# Mutating an antibody Fv against a Copia-like N-terminal domain protein

The target is a retrotransposon Copia-like N-terminal domain-containing protein from the NPAAA clade.

Target sequence: MTRNANAGAIAPPAPPPQDPSQIPENIYYVHPFDGPSSVSVSPVLTHSNYHDWARSMRRALGAKNKFDFVDGTIPVPIPFDPSYKAWSRCNMLVHSWIMNSVKESIAQSIIYLYYSF

Starting Fv, each chain numbered sequentially: VH: QVQLPESGPRLVKPSETLSLTCSVSGEVTLSEYDIFTWIRQHPGKGLEWIGNIMLDGSTAYSPSLKTRLTISIDTSKNQFYLRLNSATAADTAVYYCARFSMEYDPETGEIVDSEVWGQGTTVTVSS VL: DIVMTQSPLSLPVTPGEPASISCRSSQSIIDVAGESELDWYLQKPGQSPQLLIYLASKRASGVPDRFSGSGSGTYFTLKISRVEAEDVGVYYCMQDLYLPYTFGQGTKVEIK

Modelled complex:
């Protein structure tokens, strides 16, 4: 007898529990060197370069495993869920990285808005 | 500069409803992700979490109080409220409101937890 | 409910000496990011509580660096490297990961 949510697939014995802080693909993981100032895209967003800026920003966020916070694939946790504060910290971090990458005049017009690509 | 004064009757008769208001004041923009909290402290005792509310009206309540407890918010007035029905002497306490937010600290460049408490108001439940 | 247990409950100190307070949770309070959702508060005499430490080890804004927090999972420590007279009051740990949120019993720090 195999223990069998996955017996047809010949699954190995259950792996030991993973420490969430040690899994870089964890979408909530923040590398120790990352902070609000650690990412910016150059040239900054202007009224005339959105397409090139968006591509660079997508690559920068993807390199940090954080693009999912702006494309809508990570749902906002229900209120008071245990993941809520971890989500909020990542959301604010991504927001800071975007704000570092926009022209000051554009930053003032969007400082109170949430982003969506 | 955010302040959270609590107000309401300081004496409540047994079986009546204990009602308090927390007013959020100061030059601040409230985030839909902020958490507003009621906490109480019985005479000579420690702190007890009562419940939370967010701007969208979502709540969580202490199980020991849940059947008597309502927390609500009026965003047009920047106020949130505590109602505790069927008060008893065991509800005598100092009641605090608090606001949790995450903020950008411009001196360090970091995102930090920020938590501001009101001064507290003493409510006595007695005949 | 997660029970938070502090030790000691009373801690008389001499100014200039170090102080240490422990807090144990009845179950792990590590969140999905791997952080422990453990706060430390100080309630000075006649005042409301103030946040000292969040995420077990991060100092809140304006908190002097003589305060430090450590620990993960179920066991946590608050240290004051050199106690000053203004540090007297009751210290509380609190977990805010799982409902209902719960405080420790408090540790009263007072000058001998």
């Amino acid at each position: 007898m195999t223990r069998n949510a996955n017996a047809g697939a010949i699954a190995p014995p259950a792996p030991p529990p993973q420490d969430p802080s040690q899994i870089p693909e964890n979408i909530y993981y923040v590398h120790p060197f990352d902070g609000p100032s650690s990412v910016s895209v150059s040239p900054v967003l202007t009224h005339s370069n959105y397409h090139d800026w968006a591509r660079s920003m997508r690559r920068a966020l993807g390199a940090k495993n954080k693009f999912d916070f702006v494309d809508g694939t990570i749902p906002v946790p229900i209120p008071f869920d245990p993941s809520y504060k971890a989500w909020s910290r990542c959301n604010m971090l991504v927001h800071s990285w975007i704000m570092n990458s926009v022209k000051e005049s554009i930053a003032q017009s969007i400082i109170y808005l949430y982003y969506s690509f | 500069q955010v302040q959270l004064p609590e107000s309401g009757p300081r004496l409540v008769k047994p079986s009546e409803t204990l009602s308090l208001t927390c007013s959020v004041s100061g030059e601040v923009t409230l985030s839909e992700y902020d958490i507003f909290t009621w906490i109480r402290q019985h005479p000579g005792k420690g702190l007890e979490w009562i419940g939370n509310i967010m701007l969208d009206g979502s709540t969580a309540y202490s199980p020991s109080l849940k059947t008597r407890l309502t927390i609500s918010i009026d965003t047009s007035k920047n106020q949130f409220y505590l109602r505790l029905n069927s008060a008893t002497a065991a509800d005598t306490a100092v009641y605090y409101c608090a606001r949790f937010s995450m903020e950008y600290d411009p001196e360090t460049g970091e995102i930090v937890d920020s938590e501001v408490w009101g001064q507290g108001t003493t409510v006595t439940v007695s005949s | 409910d997660i029970v938070m247990t502090q030790s000691p409950l009373s801690l008389p100190v001499t100014p200039g000496e170090p102080a240490s307070i422990s807090c144990r949770s009845s179950q792990s309070i590590i969140d999905v990011a791997g952080e422990s959702e453990l706060d430390w508060y100080l309630q000075k005499p006649g005042q409301s509580p103030q946040l000292l430490i969040y995420l077990a080890s991060k100092r809140a804004s304006g908190v002097p660096d003589r305060f430090s927090g450590s620990g993960s999972g179920t066991y946590f420590t608050l240290k004051i490297s050199r106690v000053e007279a203004e540090d007297v009051g009751v210290y509380y740990c609190m977990q805010d990961l799982y409902l209902p949120y719960t405080f420790g019993q408090g540790t009263k720090v007072e000058i001998k």

Every structure and effect described here is computed rather than measured.

## Step 1: heavy Y33I, light Y101L

When heavy Y33I and light Y101L are modeled, the complex is essentially unaffected, so the starting design remains the running best. Heavy Tyr33, in CDR-H1, lies against target Tyr84, Trp87 and Tyr114, whereas the smaller isoleucine only grazes Tyr84, Ser88 and Met92. In CDR-L3, light Y101L removes a faint contact with target Phe80. Neither ring appears essential here.

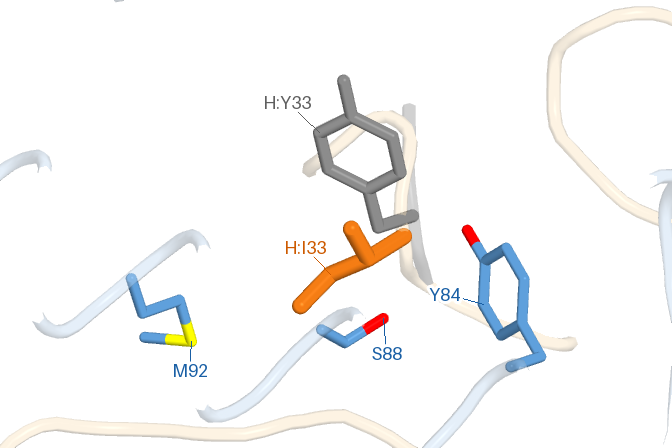
Heavy Y33I near target Tyr84, Ser88 and Met92, with the old side chain gray, the new one orange and target residues blue. Throughout, dashed lines are the polar contacts of just the one model drawn; the discussion ignores those that don't recur across predictions.

## Step 2: heavy E103D, light L97T

The heavy E103D, light L97T mutant should bind less avidly than the running best and is dropped. Heavy Glu103 in CDR-H3 only brushes target Met92, while light Leu97 in CDR-L3 rests on target Pro82. A short, polar threonine may cover that proline poorly, but the mutant has no reliable pose to check.

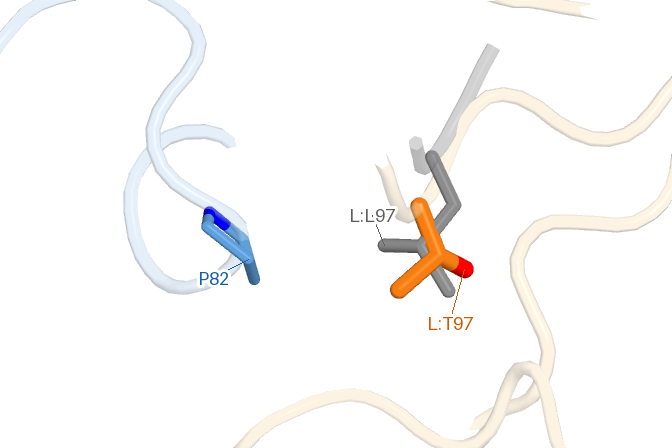
Light L97T beside target Pro82.

## Step 3: heavy S58Y, light L55V

According to the model, heavy S58Y with light L55V likely diminishes binding, and neither is kept. Heavy Ser58 in CDR-H2 touches target Pro79, and light Leu55 in CDR-L2 lies along target Arg89. Tyrosine might crowd the proline's loop, or valine fall short of the arginine, though the mutant's placement is uncertain.

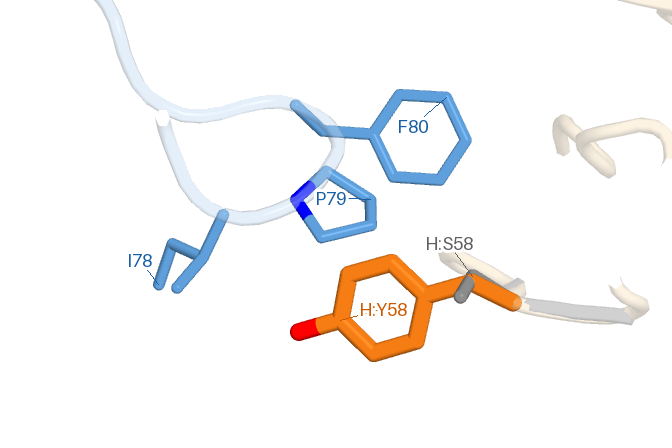
Heavy S58Y overlaid on the earlier pose, near target Ile78, Pro79 and Phe80.

## Step 4: heavy Y33I, heavy A60I

Carrying heavy Y33I and A60I, the binder is predicted to bind far worse than the running best, and the pair is discarded. Heavy Ala60 in CDR-H2 sits against target Phe80, and heavy Tyr33 against Tyr84, Trp87 and Tyr114. The new contacts cannot be assigned. Since Y33I is tolerated in step 1, crowding by heavy Ile60 is the likelier cause, although A60I is not tested alone.

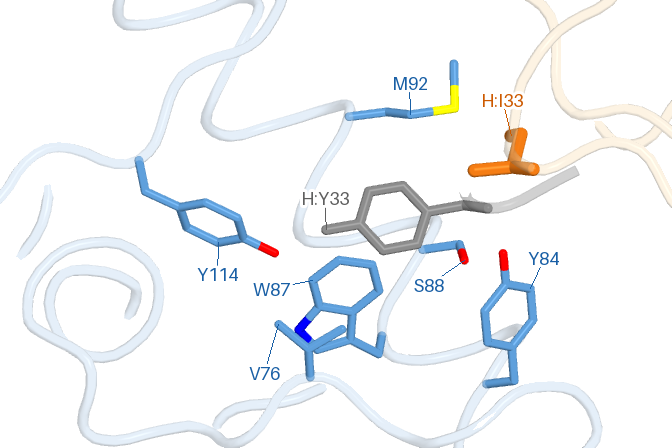
Heavy Y33I among target Tyr84, Trp87, Ser88, Met92 and Tyr114.

## Step 5: heavy M102Y, light D31V

When heavy M102Y and light D31V are modeled, the complex is greatly destabilized, so the running best stands. Heavy Met102 in CDR-H3 fits against Lys85, Ser88, Arg89 and Met92 on a target helix. Light Asp31 in CDR-L1 skims target Pro82, Ala86 and Arg89. No dependable pose emerges, but a rigid ring may not fit against the helix, and valine removes a negative charge near the arginine.

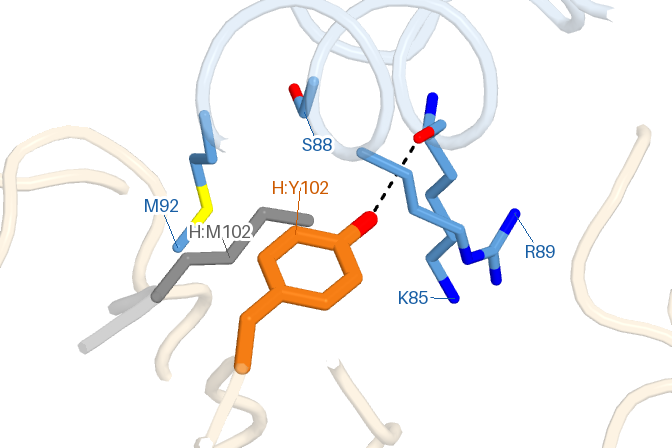
Heavy M102Y with target Lys85, Ser88, Arg89 and Met92.

## Step 6: heavy F100Y, heavy Y104F

The heavy F100Y, Y104F mutant should bind more avidly, and it becomes the running best. Both mutations lie in CDR-H3. Heavy position 100 meets target Lys85 with either ring. Heavy Tyr104 rests only on target Pro36, but Phe104 also reaches Met92, Leu93 and Ser96. Losing the hydroxyl plausibly lets the ring settle into this largely nonpolar patch, though neither mutation can be credited alone.

Nearby, heavy Tyr33 trades target Trp87 for Ser88 and Met92, and heavy Ile111 trades target Pro36 for Arg89.

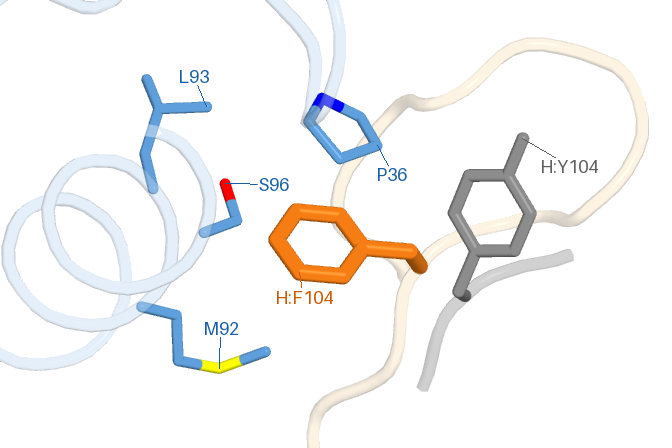
Heavy Y104F in the new pose, with target Pro36, Met92, Leu93 and Ser96.

## Step 7: heavy E103I, light D31M

From what the model says, heavy E103I with light D31M likely weakens binding, so both are left behind. Heavy position 103 stays in marginal contact with target Met92. Light Met31 settles on target Ala86, replacing the aspartate's glancing contacts, and light Glu37 stops resting against target Lys85. Removing two acidic residues near a positively charged helix may outweigh the added packing.

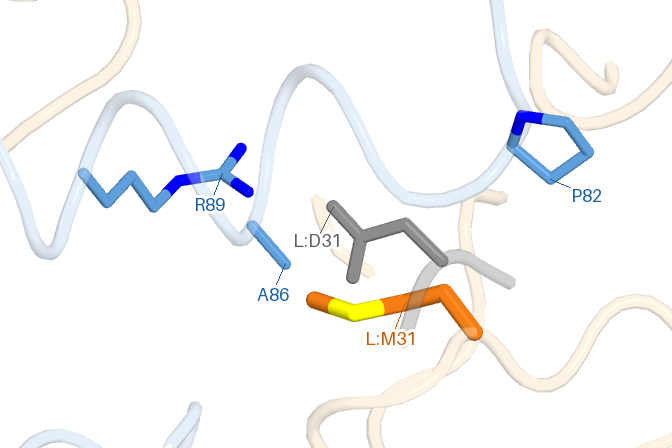
Light D31M near target Pro82, Ala86 and Arg89.

## Step 8: heavy Y33H, light D96Q

Carrying heavy Y33H and light D96Q, the binder is expected to bind worse than the running best, which is retained. Heavy Tyr33 now touches target Ser88 and Met92 and hydrogen-bonds to Asn91. Histidine exchanges Met92 for Trp87 and hydrogen-bonds to both Ser88 and Asn91. In CDR-L3, the salt bridge from light Asp96 to target Lys85 becomes a neutral hydrogen bond. Either reduced cover of Met92 or the lost charge could contribute.

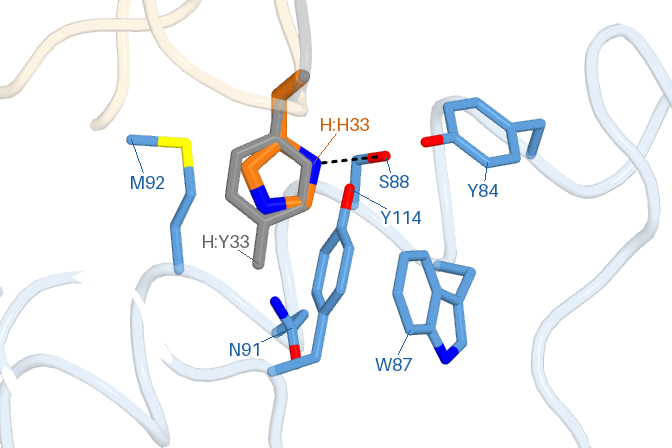
Heavy Y33H among target Trp87, Ser88, Asn91 and Met92.

## Step 9: heavy I111M, light D96L

Modeling heavy I111M with light D96L leaves the complex about as stable as before, and the pair is not adopted. In CDR-H3, heavy Met111 keeps the isoleucine's contacts with target Arg89 and Met92 and adds Leu93. Light Leu96 gives up the salt bridge and scarcely reaches target Lys85. Either that bridge is dispensable or the extra hydrophobic contact offsets its loss.

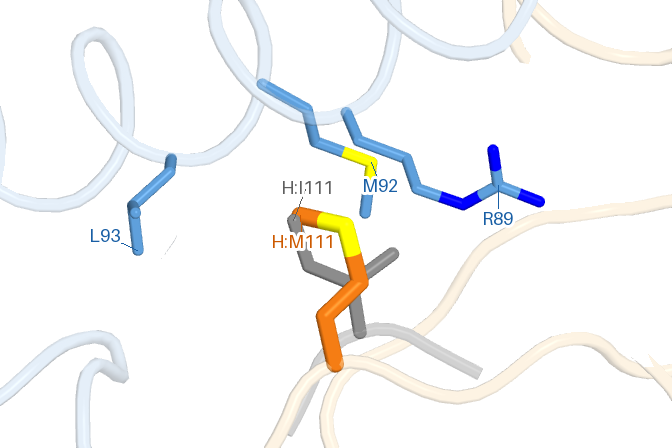
Heavy I111M beside target Arg89, Met92 and Leu93.

## Step 10: heavy I111K, light V32N

The heavy I111K, light V32N mutant should bind far less avidly than the running best and is set aside. Heavy Ile111 lies on target Arg89 and Met92, where lysine could be repelled by the arginine. Light Val32 in CDR-L1 makes a backbone hydrogen bond to target Asn26 and nestles against Tyr28 and Ser83, where polar asparagine may fit poorly. Without a trustworthy pose, both explanations are tentative.

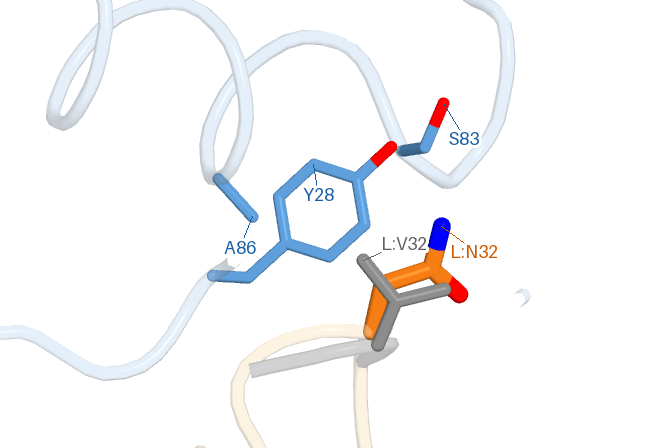
Light V32N overlaid on the earlier pose, near target Tyr28, Ser83 and Ala86.

## Step 11: heavy N52M, light L55E

The model suggests that heavy N52M with light L55E likely has little effect on binding, so the running best is unchanged. Heavy position 52 in CDR-H2 contacts target Phe80 either way. Light Glu55 turns the leucine's packing against target Arg89 into a salt bridge, while light Glu37 loses its packing against target Lys85. The new bridge may merely repay the cost of stripping water from its charges.

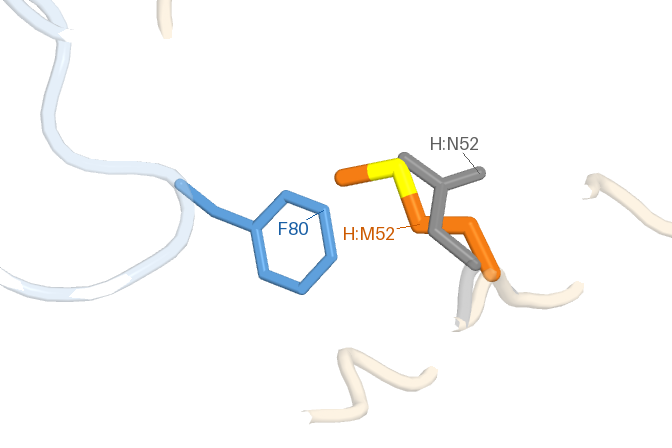
Heavy N52M in the new pose, beside target Phe80.

## Step 12: light V32H, light E37Y

With light V32H and E37Y, both in CDR-L1, the binder is predicted to bind worse, and neither is carried forward. Light His32 keeps target Tyr28 but loses Ser83 and the backbone bond to Asn26. Light Tyr37 still lies against target Lys85 and hydrogen-bonds to Arg89, which loses its contact with light Leu55. The two larger rings may disturb a closely fitted loop.

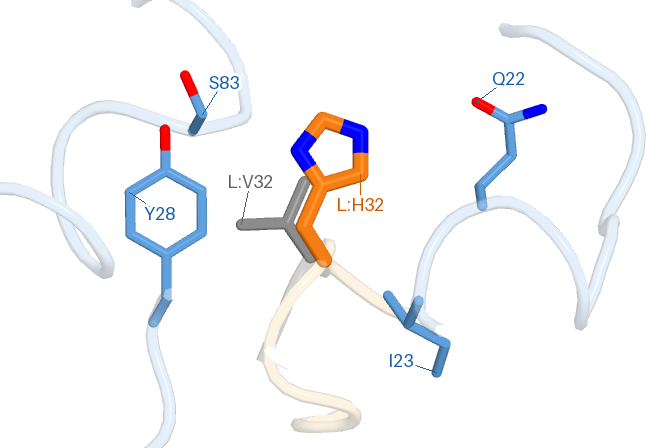
Light V32H in the new pose, with target Gln22, Ile23, Tyr28 and Ser83.

## Step 13: heavy I35Q, heavy M102I

When heavy I35Q and M102I are modeled, the complex is stabilized, and both join the running best. Heavy Gln35 in CDR-H1 meets target Phe80 as isoleucine does, and light Leu99 now reaches that ring too. Heavy Ile102 retains target Ser88, Arg89 and Met92 but releases Lys85. A less flexible side chain on the helix or fuller enclosure of Phe80 may help, but the contacts do not settle which.

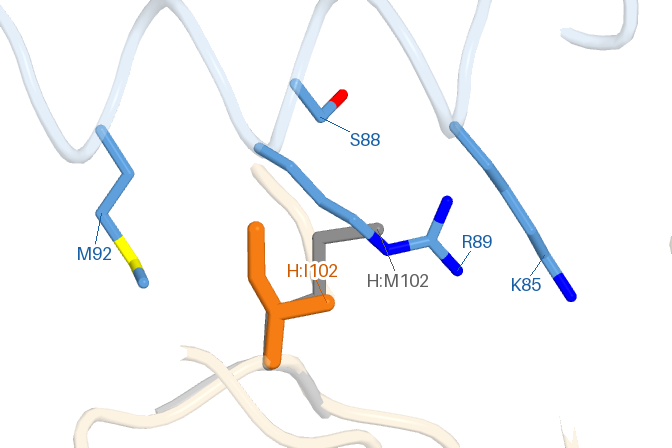
Heavy M102I with target Lys85, Ser88, Arg89 and Met92.

## Step 14: heavy S31V, light L55Y

The heavy S31V, light L55Y mutant should bind much as the running best does and is not kept. Heavy position 31 in CDR-H1 makes no lasting target contact with either side chain. Light Tyr55 lies along target Arg89, like the leucine. Heavy Tyr33 regains target Trp87, and heavy Ile111 adds a backbone hydrogen bond to Arg89, but light Glu37 loses its salt bridge to that arginine. These shifts may cancel.

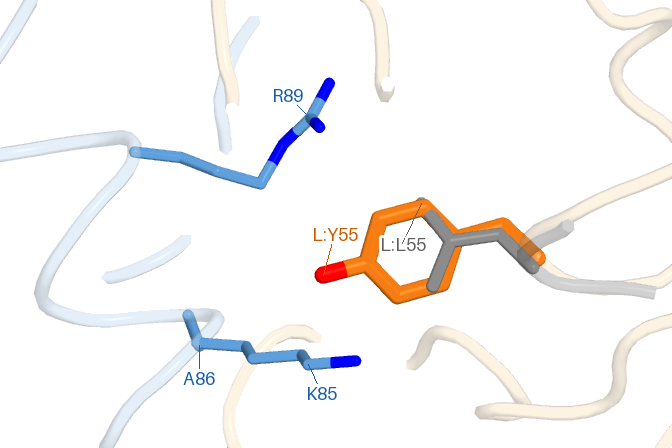
Light L55Y near target Lys85, Ala86 and Arg89.

## Heavy I35Q, F100Y, M102I and Y104F together

The overall best design combines the mutations of steps 6 and 13. It is predicted to bind far better than the start, with moderate confidence in the modeled interface.

Final Fv: VH: QVQLPESGPRLVKPSETLSLTCSVSGEVTLSEYDQFTWIRQHPGKGLEWIGNIMLDGSTAYSPSLKTRLTISIDTSKNQFYLRLNSATAADTAVYYCARYSIEFDPETGEIVDSEVWGQGTTVTVSS VL: DIVMTQSPLSLPVTPGEPASISCRSSQSIIDVAGESELDWYLQKPGQSPQLLIYLASKRASGVPDRFSGSGSGTYFTLKISRVEAEDVGVYYCMQDLYLPYTFGQGTKVEIK

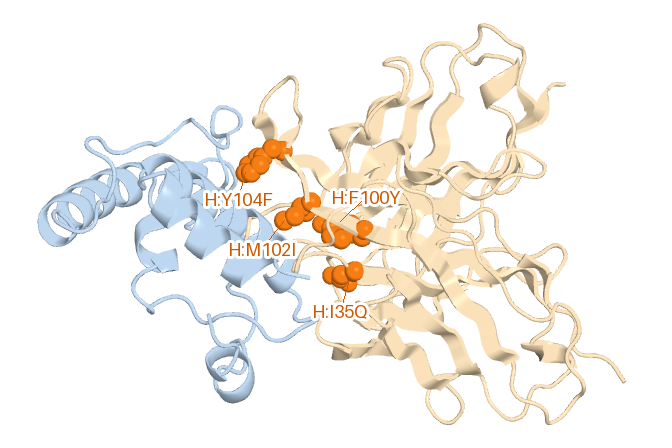
The final complex, with the target pale blue, the binder pale orange and the mutated side chains as orange spheres.

The predictions favor hydrophobic cover of the target helix around Met92: isoleucine at heavy 102, phenylalanine at heavy 104 and isoleucine or methionine at heavy 111, flanked by tyrosines at heavy 33 and 100. They also favor surrounding target Phe80 with heavy Gln35, Asn52, Met54, a small Ala60 and light Leu99, and keeping compact light Val32 against target Tyr28. Acidic heavy Asp113, light Glu37 and light Asp96 complement target Arg89 and Lys85, although the light Asp96 bridge may be replaceable.

Because the mutations come in pairs, individual preferences remain inferences. With that caveat, the predictions argue against bulk at heavy 60, large rings at heavy 58 or 102, positive charge at heavy 111, polar replacements at light 32 and hydrophobic replacements for light Asp31.